Binding a strand edge and its neighboring helix in a xylose isomerase domain-containing protein

An exposed β-strand edge offers backbone amides and carbonyls that already have a partner in water. A binder must replace those hydrogen bonds while fitting its side chains to the mixed greasy and polar surface around them. This was the problem posed by a xylose isomerase domain-containing protein from Enterobacteriaceae, approached here with a 66-residue minibinder.

Target sequence: MVVTAAYGAEQVRQAGGQRAMLPVIAGAGADGVEIRRELFSSEELLALPALGESIELLGLLACYSAPAALFMPDGTLNPDLTRYLSEASTLNALWLKVSLGHFRDAQPLDALRSLLNASGMALVVENDQTDCGQLAPMQRFQAACREMALPSR

Starting binder: RKLILAFQLSFYAKEDFEKKAKEFQELLDDIKEYIDPDNLSVEVSVYLDEDGNEIIAFTIYVYKNN

Computed backbone of the complex, before any changes:
């Protein structure tokens, strides 16, 4: 079992950034940290390699989340996904987490597979917490992933 | 083995846990039809939102063989 810790916006702001929270997280005995993209300052976004090194030096695993949907309102793949995958890789994150968004059909899944294969990054897709328990869109996404062999050998 | 994709359903702890667990089981059953059990992992986790409310997340991790 991997125990990860994440902190709210106010706690991170008071500490002076997510890097400042790392010793507290490690001292509390957590196995890893969830880094939240929405909590970065502009300066922190320029210093991702240093943040990734700090996480590793403290013996923590990293997970990365972005406040973004995988599928845009028109059903197309989020154009910023490549950027988020690159940021996750820089942090040496175990995965990138995004919300599902407006999944319509399997058409964009070839592009998604190509991006995941190119980055080597695992993707966690969440039904976002404001729409908790929306089963049907997730079932349709899973079924489309099956049809397209997205989680393939 | 290598993690490639995960499906996560989350909800606030104050919601109907039994209903949410049933919904998660439906999703898991769909995935088990085509993914080898050795390449699946299930996790239940608890998070706090910014206001301190508990969020429960059910996650299905899908792996591929090395």
């Amino acid at each position: 079992m991997v125990v990860t810790a994440a902190y709210g916006a106010e706690q991170v702001r008071q500490a002076g950034g997510q890097r400042a929270m790392l010793p507290v997280i490690a001292g509390a005995g957590a196995d890893g940290v969830e880094i939240r993209r929405e909590l970065f300052s502009s300066e922190e976004l320029l210093a991702l390699p240093a943040l990734g090194e700090s996480i590793e030096l403290l013996g923590l695993l990293a997970c990365y989340s972005a406040p973004a949907a995988l599928f845009m309102p028109d059903g197309t793949l989020n154009p910023d996904l490549t950027r988020y995958l690159s940021e996750a890789s820089t942090l040496n994150a175990l995965w990138l987490k995004v919300s599902l968004g407006h999944f319509r059909d399997a058409q964009p899944l070839d592009a998604l597979r190509s991006l995941l294969n190119a980055s080597g990054m695992a993707l966690v897709v969440e039904n976002d917490q404001t729409d908790c328990g929306q089963l049907a869109p997730m079932q349709r996404f899973q079924a489309a992933c099956r049809e397209m062999a997205l989680p393939s050998r | 083995r290598k993690l490639i994709l995960a499906f996560q359903l989350s909800f606030y702890a104050k919601e109907d846990f039994e209903k949410k667990a049933k919904e998660f089981q439906e999703l898991l059953d769909d995935i088990k039809e085509y993914i080898d059990p050795d390449n699946l992992s299930v996790e239940v986790s608890v998070y706090l939102d910014e206001d301190g409310n508990e969020i429960i997340a059910f996650t299905i991790y899908v792996y591929k063989n090395n």

All structures and binding changes came from a computer model's assessment of each variant, and none were measured. In the starting complex, the binder's first strand paired with the target from Leu123 to Asn127, and its first helix lay against the target helix spanning Leu135 to Arg146. Each step made two substitutions in the incumbent, the best binder up to that point, and was judged against it. Residues numbered above 66 always belong to the target, and lower numbers belong to the binder unless stated otherwise.

1. With Phe7Asp/Leu9Tyr, the binder was predicted to grip the target far less well. On the first strand, Phe7 had rested against target Met138, Phe141 and Gln142, and Leu9 against Asn127 and Met138. The variant could not be placed reliably, so its contacts were unknown. A carboxylate in a largely greasy patch was a plausible cause, although the bulkier tyrosine may also have interfered. The starting design remained the incumbent.

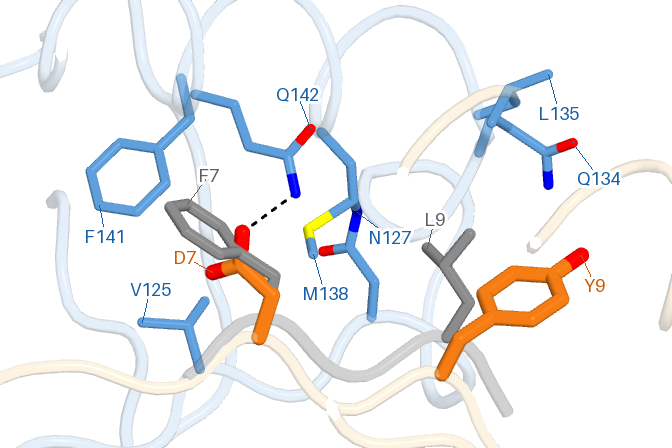
Phe7Asp/Leu9Tyr near target Asn127, Met138, Phe141 and Gln142, with old side chains gray, new ones orange and target residues blue. Each close-up shows one of several predicted models, with close polar atoms joined by dashes; the discussion ignores those that don't recur across predictions.

2. In the Leu3Ala/Phe11Trp variant, predicted recognition was far poorer than in the incumbent. Leu3 had lain against target Trp95 and Ala122, while Phe11, at the other end of the strand, only grazed Cys132. Neither replacement held a lasting contact. Lost hydrophobic burial at position 3 may have mattered, but its effect could not be separated from the tryptophan's. The pair was dropped.

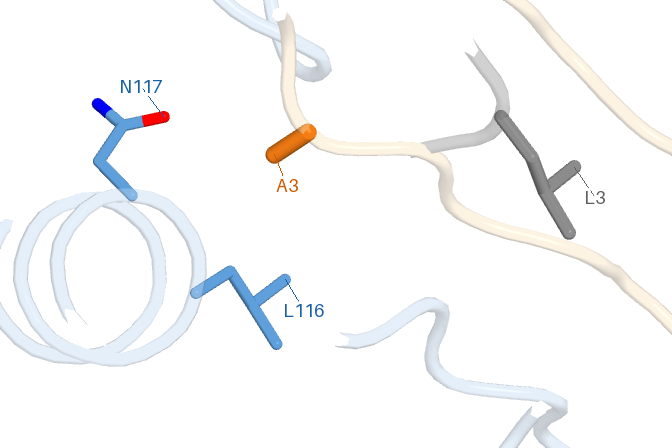
Leu3Ala with target Leu116 and Asn117, the old binder superimposed on the new pose.

3. The Tyr34Trp/Tyr61Phe change was predicted to help binding. On the helix, Tyr34 had hydrogen-bonded to target Gln142 and leaned on Gln142 and Arg146. Tryptophan kept the bond and spread across Cys145, Arg146 and Leu150, while Phe7 also reached Cys145. On the third strand, Phe61 met Trp95 just as tyrosine had. The indole, a broader ring that still donates a hydrogen bond, seemed the likelier contributor. Both substitutions entered the incumbent.

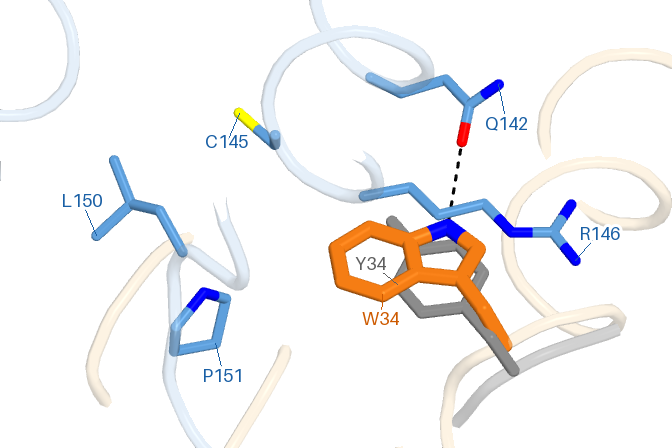
Tyr34Trp among target Gln142, Cys145, Arg146 and Leu150.

4. With Ala6Gln/Glu23Met, the modelled grip was weaker. Gln6 preserved alanine's backbone bonds to target Leu123 and Val125 and its contact with Val124, and it also reached Trp95. On the helix, Met23 added Gln134 to the existing Leu135 contact. Elsewhere, Leu3 met Trp95 and Trp34 met Pro151, but Phe7 left Cys145. These mostly added contacts did not explain the decline, and the incumbent stood.

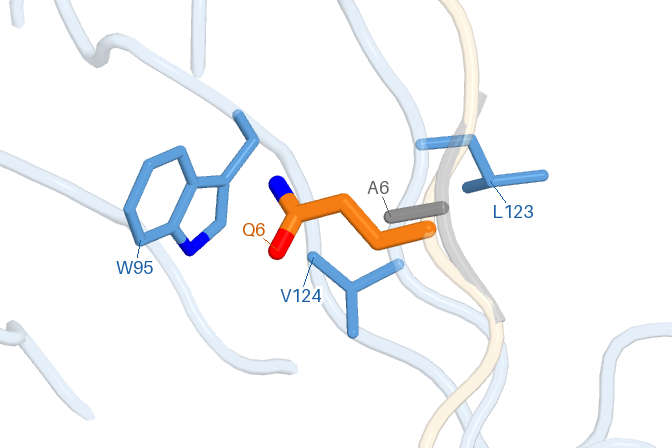
Ala6Gln beside target Trp95, Leu123 and Val124.

5. In the Ala6Met/Glu23Ile variant, computed recognition fell far below the incumbent's. Met6 kept the strand pairing and reached target Trp95, and Ile23 stayed on Leu135. Binder Tyr47 gained a hydrogen bond to Glu126, but on the helix Glu26 lost Leu135 and Asp30 lost its bond to Gln139. Long residues at position 6, polar or not, may have crowded the interface, though both came with a hydrophobic replacement for Glu23. Neither substitution was kept.

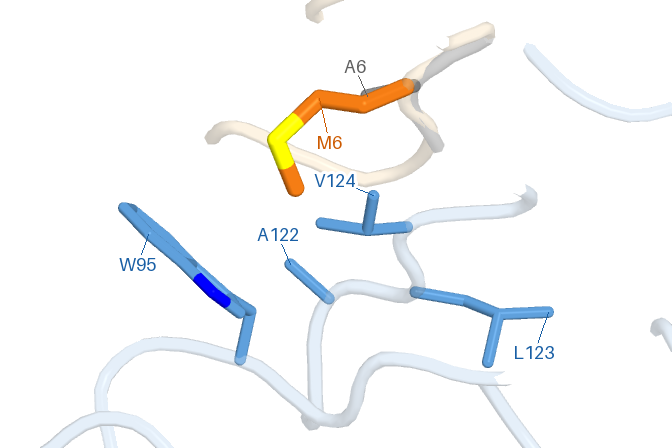
Ala6Met beside target Trp95, Ala122, Leu123 and Val124.

6. The Ile31Ala/Lys64Tyr change was predicted to hurt binding. Ile31, on the helix, had pressed against target Gln142, whereas Ala31 offered it only a backbone hydrogen bond. On the third strand, tyrosine settled against Ser152 and Arg153, where lysine had merely brushed Ser152. The new aromatic contact perhaps failed to repay the loss of isoleucine's bulk. The incumbent was unchanged.

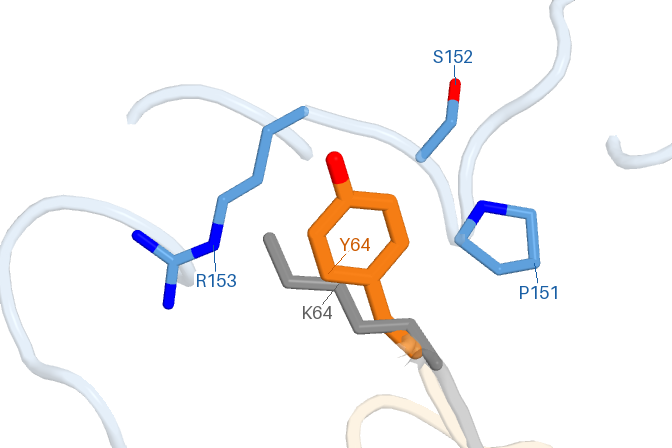
Lys64Tyr next to target Pro151, Ser152 and Arg153.

7. With Leu3Glu/Ser10Ala, the binder was expected to hold the target less well. Glu3 gave up leucine's contact with target Ala122 and only skimmed Asn117 and Pro151, while neighboring Ile4 shifted from Pro151 to Ala122. Ala10 kept a backbone bond to Asn127 and replaced serine's side-chain bond to Gln129 with a backbone one. As in step 2, losing Leu3 may have loosened this end of the strand. The variant was set aside.

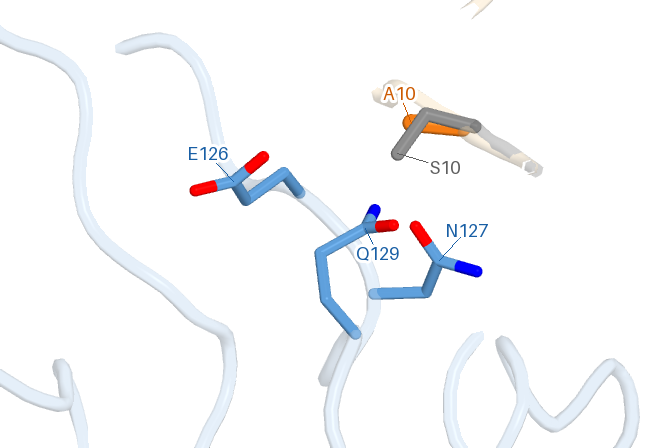
Ser10Ala near target Glu126, Asn127 and Gln129.

8. In the Glu50Asp/Lys64Gln variant, predicted recognition improved over the incumbent. Glu50, in a loop, had hardly reached the target's Gly8 and Ala9, but the shorter aspartate formed a salt bridge with the target's Arg36. Gln64 turned lysine's glancing contact into a close fit against Pro151 and Ser152, hydrogen-bonding to both the backbone and the side chain of Ser152. Either new polar anchor could have supplied the gain, and both were carried forward.

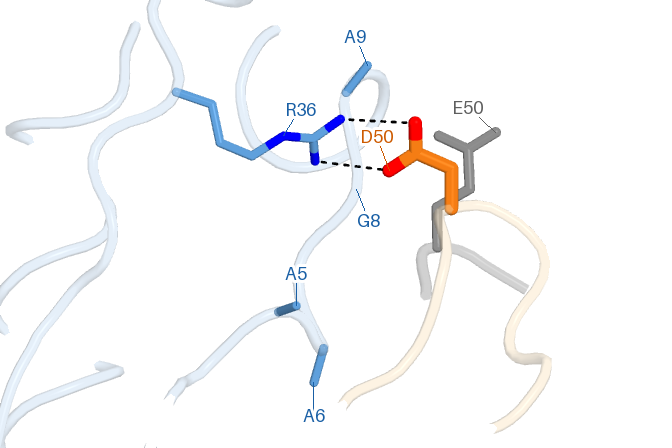
Glu50Asp with the target's Gly8, Ala9 and Arg36.

9. The Phe7Gln/Leu48Phe change hurt binding in the model. Gln7 still touched target Met138 and hydrogen-bonded to its backbone and to Gln142, but the ring's contact with Phe141 was gone. On the helix, Glu26, Leu27 and Asp30 each lost a contact, although new hydrogen bonds appeared elsewhere. Position 48, on the second strand, went from marginal contact to none that persisted. Together with step 1, this suggested that polar groups were a poor exchange for aromatic burial at position 7. The pair was discarded.

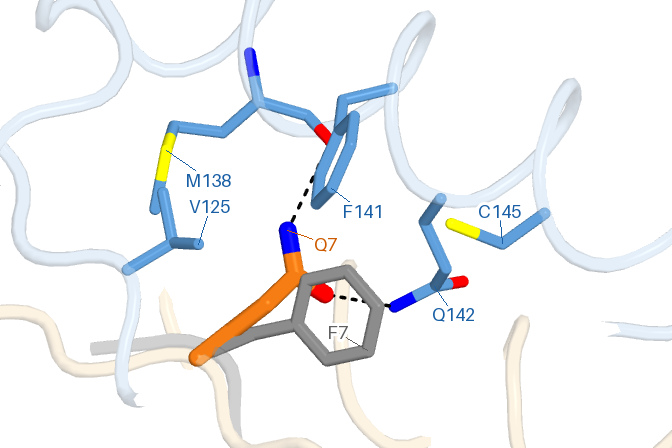
Phe7Gln facing target Met138, Phe141 and Gln142.

10. With Trp34Asp/Phe61Tyr, the predicted grip was far weaker. Asp34 formed a salt bridge with target Arg146 but abandoned Cys145, Leu150 and the bond to Gln142. Binder Glu33 lost its own bridge to Arg146, so one ion pair had simply replaced another. Tyr61 still lay on Trp95, as it had at the start, which made the missing indole the more probable cause. The incumbent stayed.

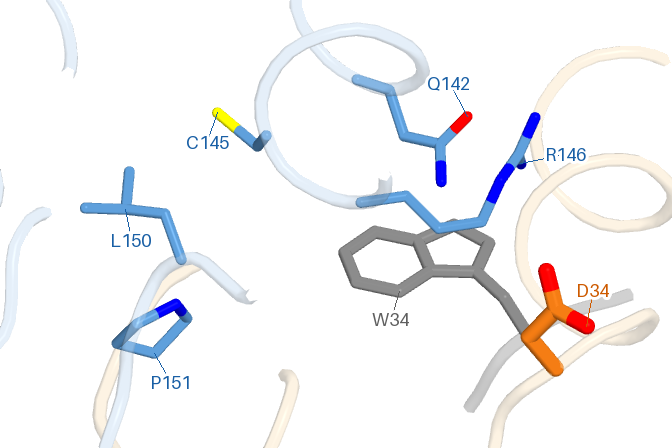
Trp34Asp among target Gln142, Cys145, Arg146 and Leu150.

11. In the Gln8Asn/Ser10Pro variant, modelled recognition was better than the incumbent's. Asn8 retained glutamine's backbone bonds to target Val125 and Asn127 and its contact with Glu126. Pro10 surrendered serine's hydrogen bonds to Asn127 and rested against Glu126 instead. Proline restricts backbone rotation and may have held this part of the strand in a suitable shape, though a contribution from asparagine could not be excluded. This variant became the incumbent.

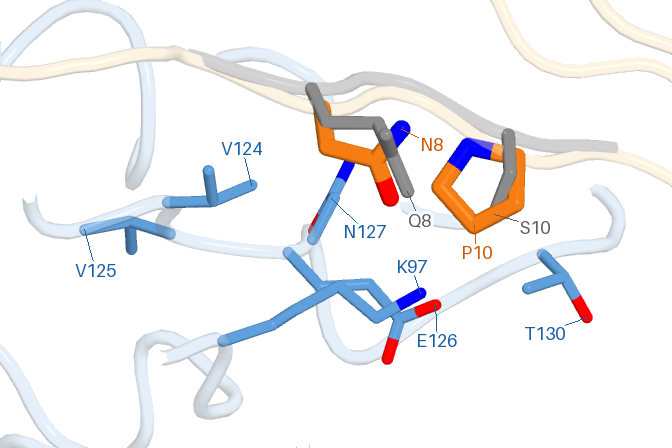
Gln8Asn/Ser10Pro along target Val125, Glu126 and Asn127.

12. The Pro10Thr/Glu15Arg change was predicted to hurt binding greatly. Thr10 left target Glu126 and restored serine-like hydrogen bonds to Asn127. In the following loop, Arg15 formed a salt bridge with Asp131, where glutamate had only grazed Thr130. The added polar contacts did not account for the decline, but losing proline's rigidity or fit might have. Both substitutions were rejected.

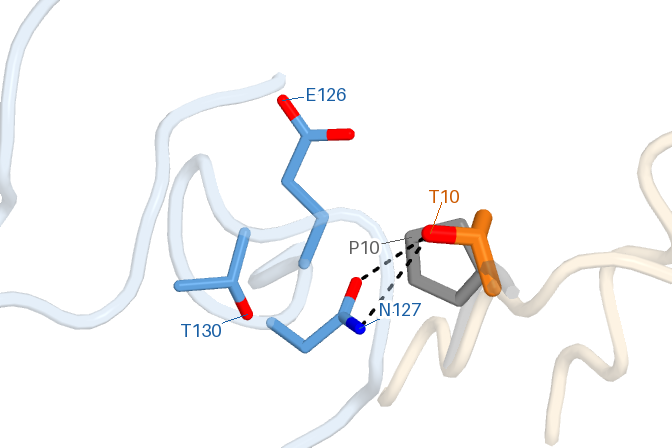
Pro10Thr near target Glu126, Asn127 and Thr130.

13. With Leu5His/Glu33Gln, the binder was computed to grip far less well. Leu5 had sat against target Leu123, and Glu33, on the helix, had paired with Arg146. No dependable bound structure emerged for the variant. A polar imidazole at a hydrophobic contact and the removal of a paired charge were both credible causes. The incumbent held.

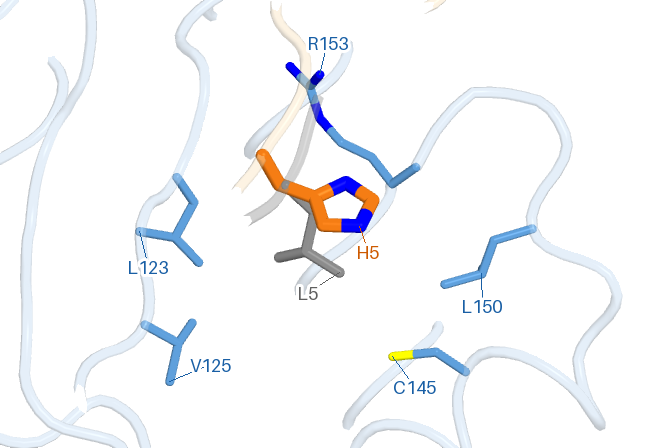
Leu5His near target Leu123, Val125, Cys145 and Leu150.

14. In the Leu3Asn/Leu5Val variant, predicted recognition was much poorer than the incumbent's. Asn3 still met target Ala122, but the shorter Val5 scarcely reached Leu123 and Val125. Farther away, Asp50 lost a backbone contact, its hydrogen bond to the target's Ala9, and Gln64 came off Pro151. Reduced hydrophobic surface at two nearby strand positions probably seated the binder less snugly. The pair was not retained.

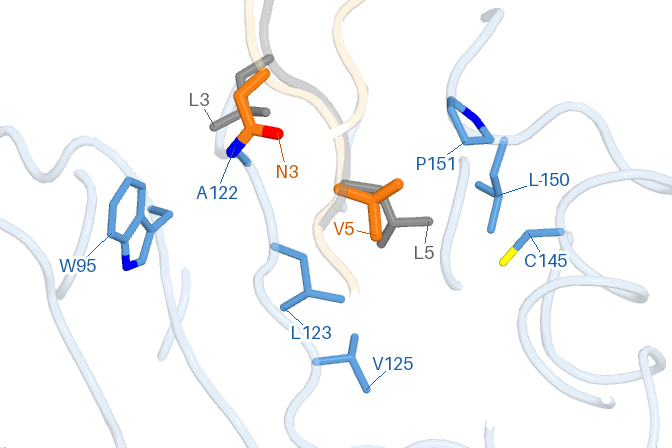
Leu3Asn/Leu5Val near target Trp95, Ala122, Leu123 and Val125.

15. The Leu5Ile/Pro10Ser change was expected to weaken binding. Ile5 kept target Leu123 and added Phe141, and Phe7 reached Cys145, although Gln64 no longer lay against Ser152. Ser10 traded proline's Glu126 contact for hydrogen bonds to Asn127 and Gln129. The outcome fitted a preference for proline, as in step 12, but isoleucine's branching close to the backbone might also have carried a cost. The incumbent remained.

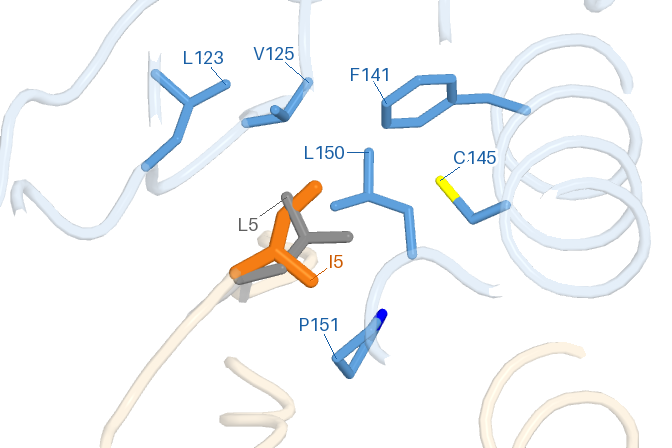
Leu5Ile among target Leu123, Val125 and Phe141.

16. With Lys2Asn/Ile31Leu, the modelled hold on the target slackened. Near the start of the first strand, Asn2 lost lysine's contact with target Gly120. Leu31 still met Gln142, but Leu27 shifted from Met138 to Leu135, Trp34 lost its bond to Gln142, and Gln64 left Pro151. Even an isomer of isoleucine may thus have disturbed the helix's fit, though the lysine's loss could also have been responsible. Neither substitution was adopted.

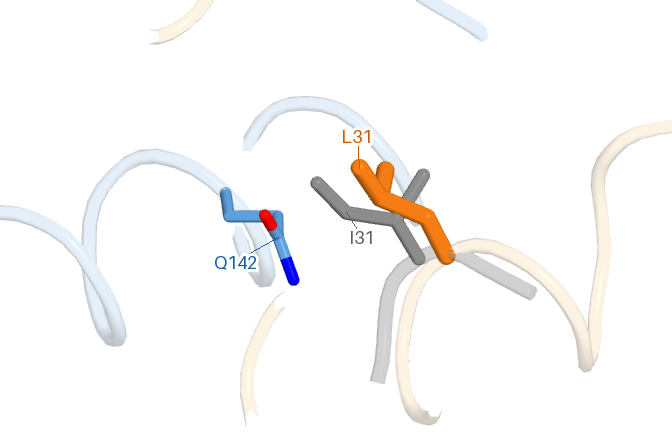
Ile31Leu against target Gln142.

17. In the Asn8Asp/Glu15Asp variant, predicted recognition was about equal to the incumbent's. Asp8 kept the backbone bonds to target Val125 and Asn127 and stayed against Glu126, despite bringing two negative charges together. Asp15 lost a faint contact with Thr130. Position 8 appeared to depend mainly on its backbone, which may explain the tolerance. The incumbent was kept.

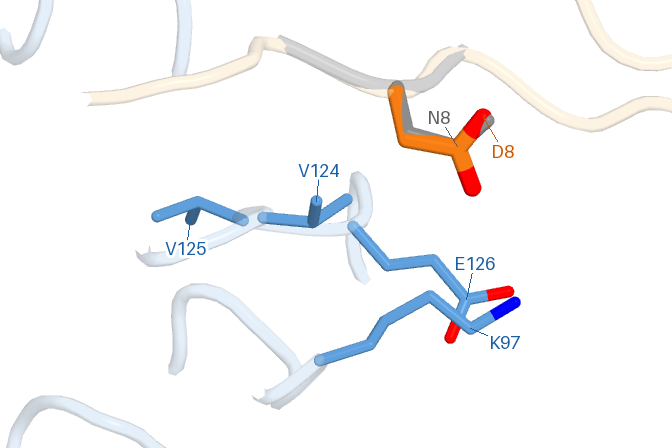
Asn8Asp beside target Lys97, Val125 and Glu126.

The best design overall came from step 11 and carried Gln8Asn/Ser10Pro/Tyr34Trp/Glu50Asp/Tyr61Phe/Lys64Gln. It was predicted to bind far better than the starting design, with a confidently modelled interface.

Final binder: RKLILAFNLPFYAKEDFEKKAKEFQELLDDIKEWIDPDNLSVEVSVYLDDDGNEIIAFTIFVYQNN

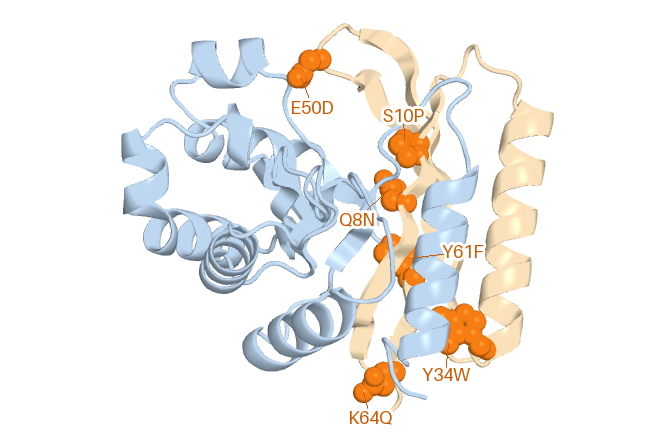
The final complex, with the target pale blue, the binder pale orange and side chains that differ from the start shown as orange spheres.

Because substitutions came in pairs, each preference at a single position remained an inference. The predictions favored a binder strand whose residues 4, 6 and 8 paired through their backbones with target Leu123, Val125 and Asn127. That strand did best with leucines at 3 and 5, a small alanine at 6, phenylalanine at 7 against Met138 and Phe141, and proline at 10 beside Glu126. On the helix, they favored Ile31 against Gln142, Glu33 paired with Arg146, and tryptophan at 34 covering Cys145 and Leu150. At the rim, they favored Asp50 opposite the target's Arg36 and Gln64 bonded to Ser152, while Phe61 covered Trp95. The changes to avoid, on these predictions, were smaller or polar residues at 3, 5, 7 and 34, long side chains at 6, and giving up Pro10 for extra hydrogen bonds.